A binder at this site has to cover exposed aromatic and proline rings while accommodating the acidic and basic side chains around them, many of which lie on loops. The target is the cupin fold metalloprotein WbuC, and the binder is an 80-residue helical minibinder.

Target sequence: MTFKLLDFNLNNELKANAKKNERLRYHLNLHGSYNESVQRIIISLMRGTYIPPHYHEFKYQWEYFNVISGNICVIIFDQNGTVIEKFKLGQNTGAYGVEFSSNTIHTILCESEHSIILELKEGPFIPSKAKVIPSWAPDEQYCTYSRAEIVSVLEKIKPGQNLPEALLEQEL

Starting binder sequence: NDLGLSDEELQALIAAKKIILASYQATAEAYVKQVKESSSVVLRVYLEAEIQILIQLIREIEKFLLEYDPEFRPKILDNQ

Modelled complex:
């Protein structure tokens, strides 16, 4: 086979897969192995998914996101969990993509019901070195806040505000 | 290999790490449940600090297993 078409039928399958996934998101790897020099991922996101703020330890681990459909919000943090930047990508936003240096602490929110993004990164992918989650970021597995609570805070948080503090204020 | 261990020693270490991992995971799950079921501020502050310690320990063990046990599959690995 000399090509692989990415079409609307695939997008419908990706939406269904994300919707039934406990984490409300689904990753489709287009690359055949972790050793490929260009890693290509289609990410399907449902509104309500929580991606912990994270960065990458090694300089070659830049990331590129392009919105294929829907709308997302990008949030960039400093080392203490204070929001530095918050901006939107997708339809009617005037922006469609973003590239991060490896040390940029970021997360994304799905603002539409469903979004699809293309992620490009430089290989190799090494699972033990994949990403670093700062200690102040709510853990996806072992967290005393519900996902809905965390996402609600992230939707409201603004540049200059601190995520740990905003989570505590919501609790009160 | 780069740990200076024989194959037998490495397999024993992997097995021990898996036992410890399961214990830490079970404890973290129990602590999260207790925090959610309790109205005590003192208990919550204590258990939330303990949960953060357990998360660190769990992630350290997971990194070891990802590097040295080719069959290990953590529950969360975003870049499949």
């Amino acid at each position: 086979m000399t090509f692989k078409l990415l079409d609307f039928n695939l997008n419908n399958e990706l939406k269904a897969n994300a919707k039934k996934n406990e984490r409300l998101r689904y990753h489709l790897n287009l690359h055949g192995s972790y050793n490929e020099s260009v890693q290509r991922i289609i990410i399907s996101l449902m509104r309500g998914t929580y991606i912990p703020p994270h960065y990458h330890e090694f300089k070659y681990q830049w990331e590129y996101f392009n919105v294929i459909s829907g709308n997302i919000c990008v949030i960039i943090f400093d080392q203490n969990g204070t929001v530095i930047e918050k901006f939107k990508l997708g339809q009617n936003t005037g922006a469609y993509g973003v590239e991060f240096s490896s040390n940029t602490i970021h997360t994304i929110l799905c603002e539409s019901e469903h979004s699809i993004i293309l992620e490009l990164k430089e290989g190799p992918f090494i699972p033990s070195k994949a990403k670093v989650i700062p200690s102040w970021a709510p853990d996806e597995q072992y967290c005393t806040y519900s996902r809905a609570e965390i996402v609600s805070v992230l939707e409201k948080i603004k540049p200059g505000q601190n995520l740990p503090e905003a989570l505590l204020e919501q609790e009160l | 290999n780069d740990l200076g261990l024989s194959d037998e020693e490495l397999q024993a270490l992997i097995a021990a790490k898996k036992i410890i991992l399961a214990s830490y995971q079970a404890t973290a799950e129990a602590y999260v449940k207790q925090v959610k079921e309790s109205s005590s501020v003192v208990l919550r502050v204590y258990l939330e600090a303990e949960i953060q310690i357990l998360i660190q320990l769990i992630r350290e063990i997971e990194k070891f297993l990802l590097e040295y046990d080719p069959e290990f599959r953590p529950k969360i690995l975003d870049n499949q």

All structures and binding outcomes here are computed predictions, untested by experiment. Each trial makes a substitution in the template, meaning the best binder so far, and only improvements are carried forward.

I76Y alters the binder's C-terminal loop, where isoleucine rests against target R23, E140 and Q141. The predicted effect on binding is favorable, and the variant becomes the template. Tyrosine keeps those contacts and adds a hydrogen bond to target E22, plausibly because it combines a broad packing surface with a polar tip. Binder K75 also gains a salt bridge to E22, and binder N79 a hydrogen bond to target H31.

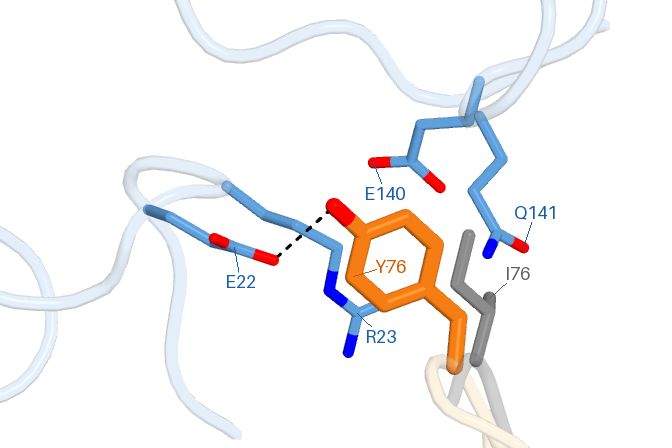
I76Y, with the old side chain in gray, the new one in orange, and target E22, R23, E140 and Q141 in blue. Only one of the repeated predictions is pictured each time, with dashes for its possible hydrogen bonds; the description keeps to bonds found in a majority of the models.

N79P replaces the loop asparagine that bonds to target H31 and lies against F125. The variant is predicted to associate about as readily as the template. Proline contacts target H27 instead, which may offset the loss of the asparagine's interactions.

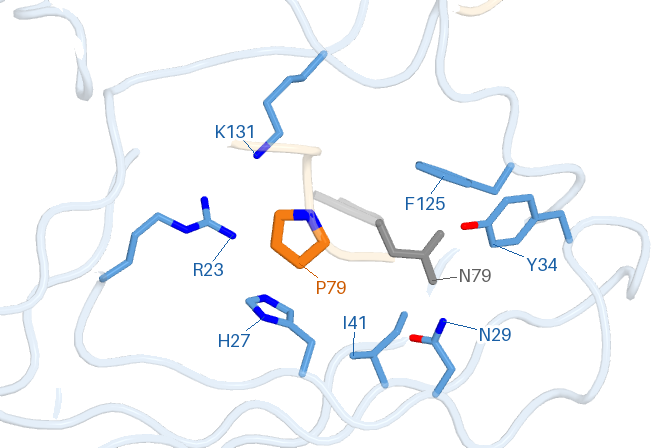
N79P amid target residues including H27, N29, I41 and F125.

E29W puts a large aromatic side chain in helix 1, where glutamate leans on target Y142. Modelled recognition of the target is essentially unchanged. Tryptophan only grazes Y142, so its extra surface appears to go unused.

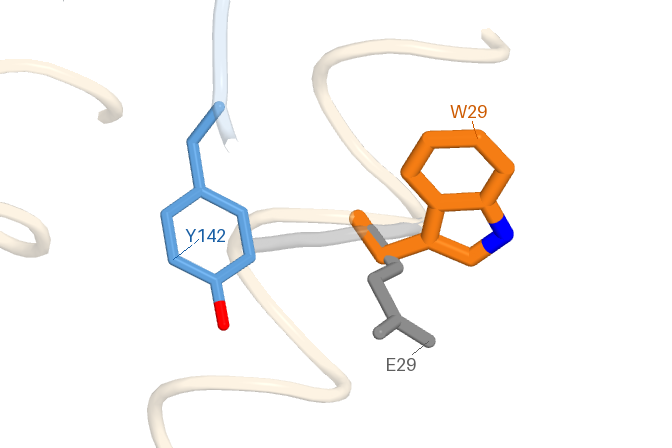
E29W beside target Y142.

V32A shortens a helix 1 side chain that fits against target Y142 and C143. Against the template, the variant loses heavily on predicted affinity. Alanine no longer reaches Y142 and scarcely meets C143, suggesting that valine's branched methyl groups supply important nonpolar packing.

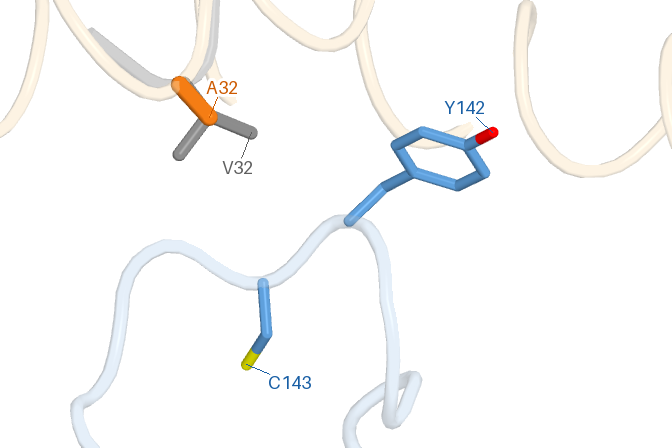
V32A with target Y142 and C143.

E48K reverses a charge in helix 2, where glutamate sits near target E171. The computed verdict on binding is favorable, and K48 joins Y76 in the template. Lysine forms a salt bridge with E171 and lies along target T144. Turning repulsion between carboxylates into attraction is the likely source of the gain.

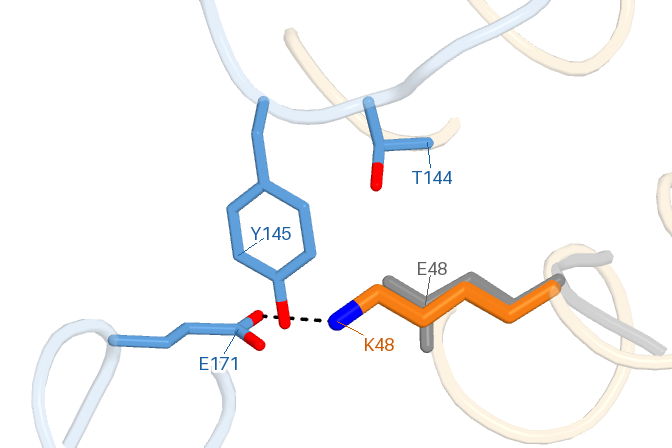
E48K with target T144, Y145 and E171.

D78P replaces a loop aspartate that forms salt bridges with target R23 and R25 and touches H27. Association is expected to match that of the template. Proline meets target P127, while binder R59 and Q80 gain backbone-mediated hydrogen bonds with target I133 and R23, respectively. These rearrangements may compensate for the lost ion pairs.

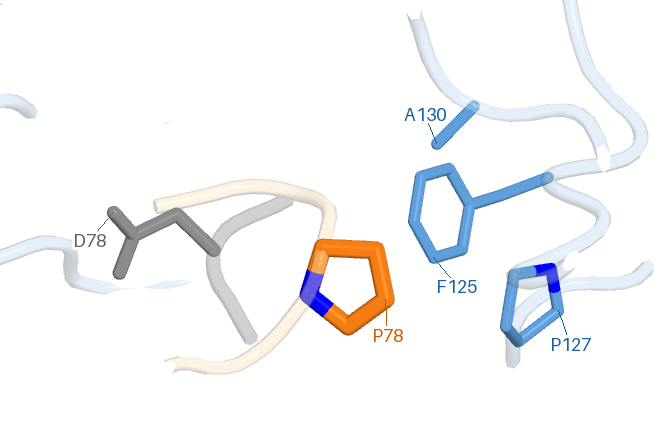
D78P, with the old binder superimposed on the new pose, near target F125, P127 and A130.

I20Q introduces a polar group at a helix 1 position with no persistent target contact. Predicted recognition remains intact. Glutamine does not engage the target either, which probably explains the indifference.

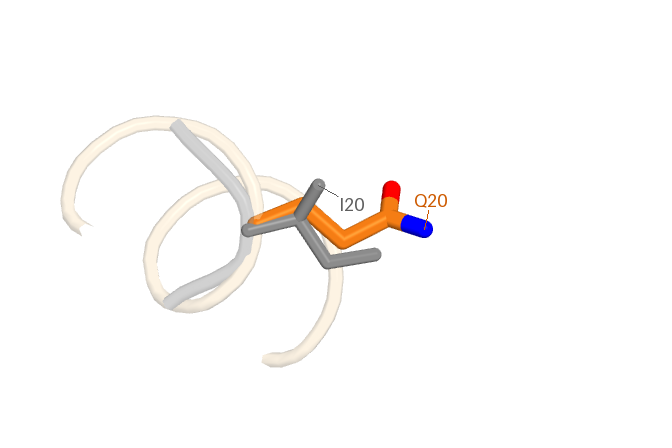
I20Q, with no target residue near enough to show.

L77P constrains the loop where leucine covers target F125 and P127. The variant roughly ties with the template on predicted affinity. The backbone at position 77 now hydrogen bonds to target R23, while binder D78 trades its arginine salt bridges for contact with target A130 and K131. Gains and losses seem to cancel.

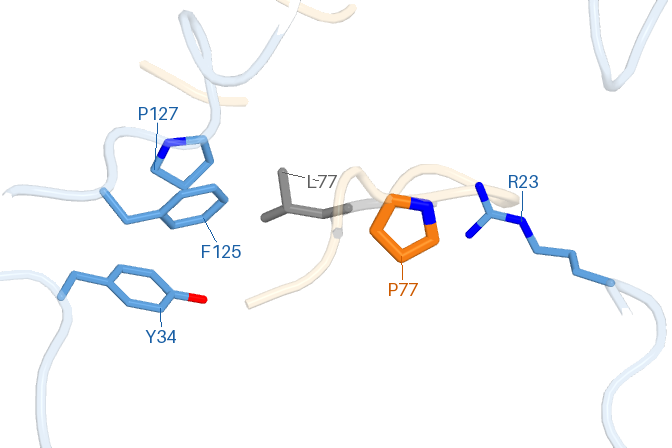
L77P with target R23, Y34, F125 and P127.

E67H changes a helix 2 glutamate that just brushes target S128. The predicted effect on binding is neutral. Histidine makes equally marginal contact, consistent with a position at the rim of the interface.

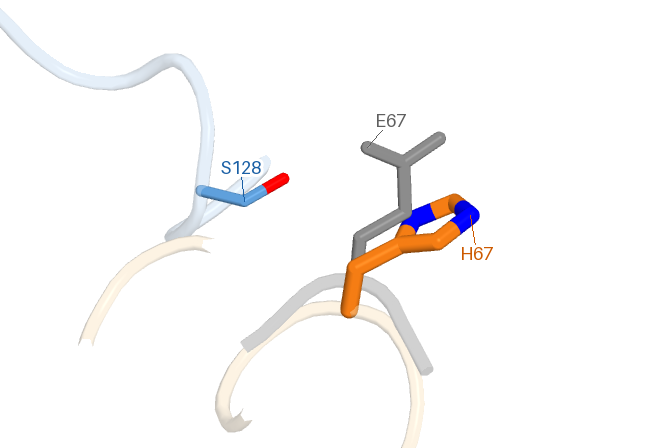
E67H near target S128.

Q80H changes the binder's terminal residue, whose backbone hydrogen bonds to target K121. The variant is modelled to associate about as well as the template. Histidine loses that bond and only skims target E63, E119, K121, F125 and K131, so the terminal bond may contribute little.

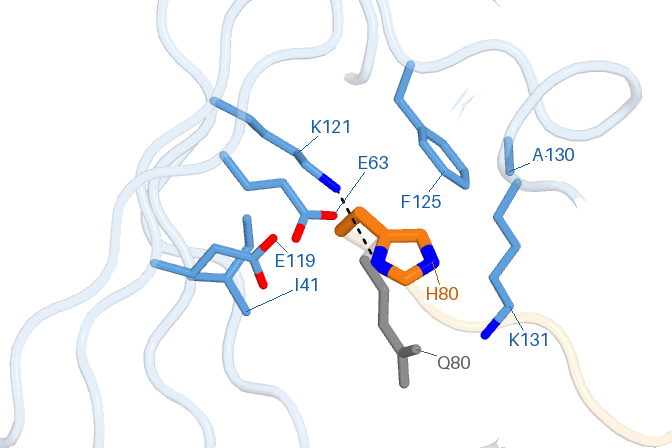
Q80H among target residues including E63, E119, K121 and F125.

S40D adds a negative charge to the loop between the binder's helices, where serine has no lasting target contact. Computed recognition stays about the same. Aspartate also finds no partner and is presumably too distant to matter.

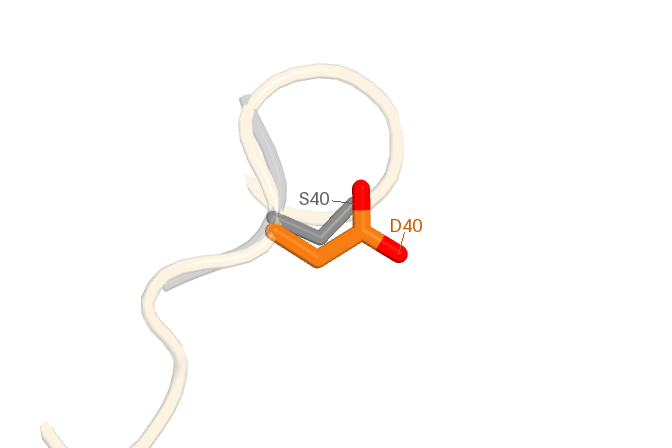
S40D, with no target residue within drawing range.

E67T returns to the helix 2 glutamate at the fringe of target S128. Against the template, predicted affinity is level. Threonine hydrogen bonds to S128, but a peripheral bond may be worth little more than the bonds to water that it replaces.

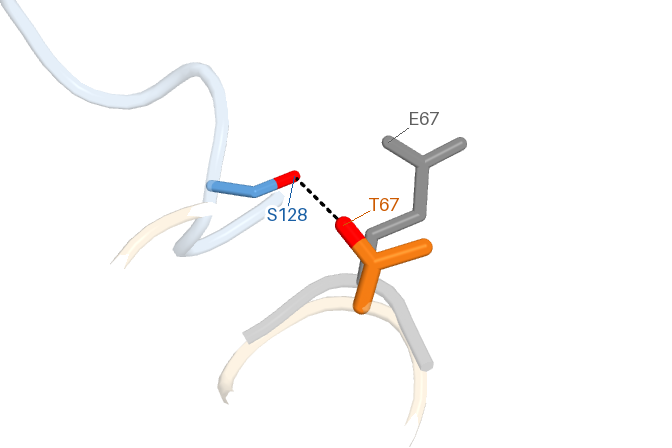
E67T beside target S128.

I55V trims a helix 2 isoleucine that sits against target D139 and Y142. The computed call on binding is neutral. Valine retains both contacts, while binder I51 reaches Y142 and binder Q52 and Q56 engage target S135. A slightly smaller branched side chain apparently suffices.

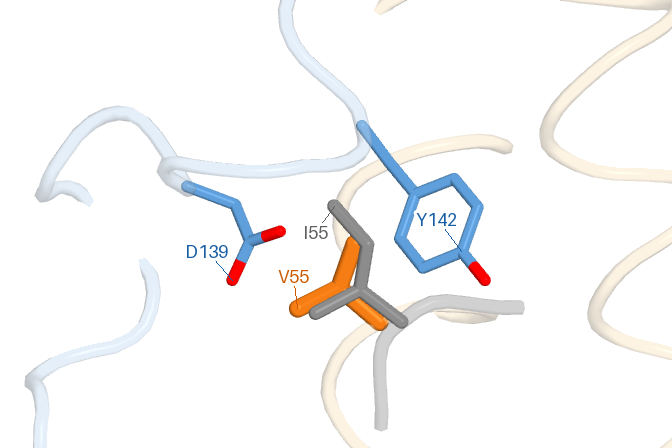
I55V with target D139 and Y142.

I55Y puts an aromatic ring in place of the same isoleucine, next to target D139 and Y142. The variant is predicted to associate far less readily than the template. Tyrosine contacts target Y142 and C143, but binder A28, E29 and V32 all lose their hold on Y142. The bulky ring probably disrupts the fit of helix 1, and a new hydrogen bond from binder E62 to Y142 does not appear to compensate.

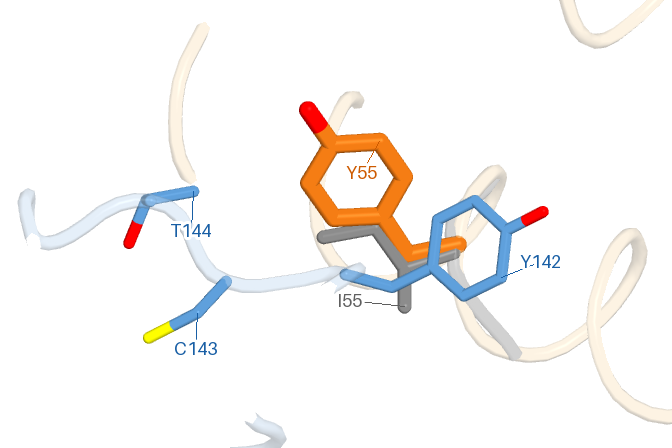
I55Y, with the old binder overlaid on the new pose, beside target Y142, C143 and T144.

K48H replaces the helix 2 lysine that touches target T144 and pairs with E171. Predicted recognition is poorer. Histidine hydrogen bonds to T144 but gives up the salt bridge. Being shorter and mostly uncharged at neutral pH, it is likely a weaker partner for E171, in keeping with lysine's advantage over glutamate.

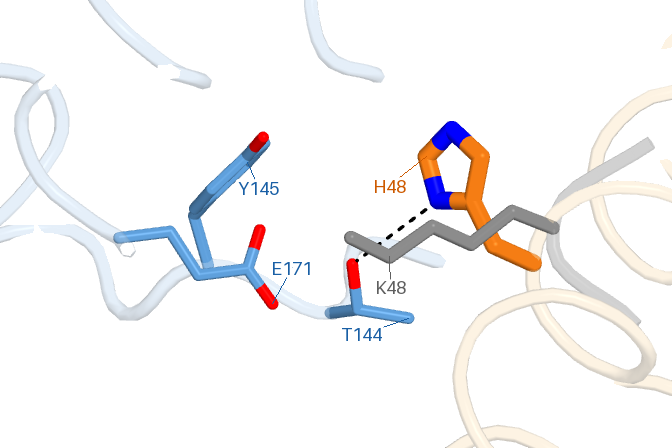
K48H with target T144, Y145 and E171.

L77F enlarges the loop leucine that lies over target F125 and P127. The variant draws with the template on modelled affinity. Phenylalanine keeps both contacts and also reaches target Y34; the contacts do not explain why this brings no gain.

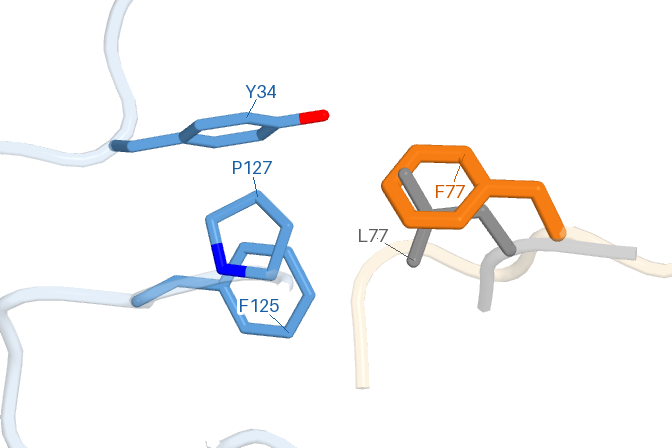
L77F with target Y34, F125 and P127.

The best design in the series is I76Y/E48K, which ranks far above the starting binder and has a confidently predicted interface.

Final binder sequence: NDLGLSDEELQALIAAKKIILASYQATAEAYVKQVKESSSVVLRVYLKAEIQILIQLIREIEKFLLEYDPEFRPKYLDNQ

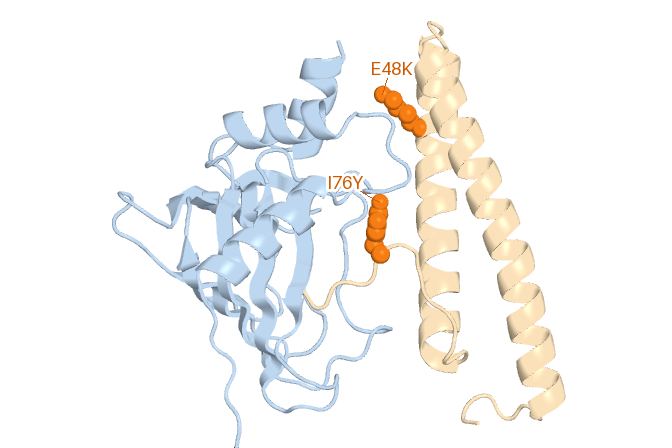
The whole final complex, with the target in pale blue, the binder in pale orange and the I76Y/E48K side chains as orange spheres.

For this target, the predictions favor a close fit around target Y142, supplied by binder A28, E29, V32, I55 and I58. Compact branched side chains suit this patch, with valine at position 32 and isoleucine or valine at 55. Nearby, they favor positive charge facing the target's acids, particularly lysine at 48, which joins binder R44 at target E171 while binder R59 pairs with target D139. In the binder's C-terminal loop, tyrosine at 76 is preferred to isoleucine, probably because it both packs and bonds to target E22, whereas positions 77 to 80 tolerate each single substitution tried. The changes to avoid, by these predictions, are shrinking position 32 to alanine, crowding position 55 with a ring as large as tyrosine's, and leaving position 48 without a positive charge.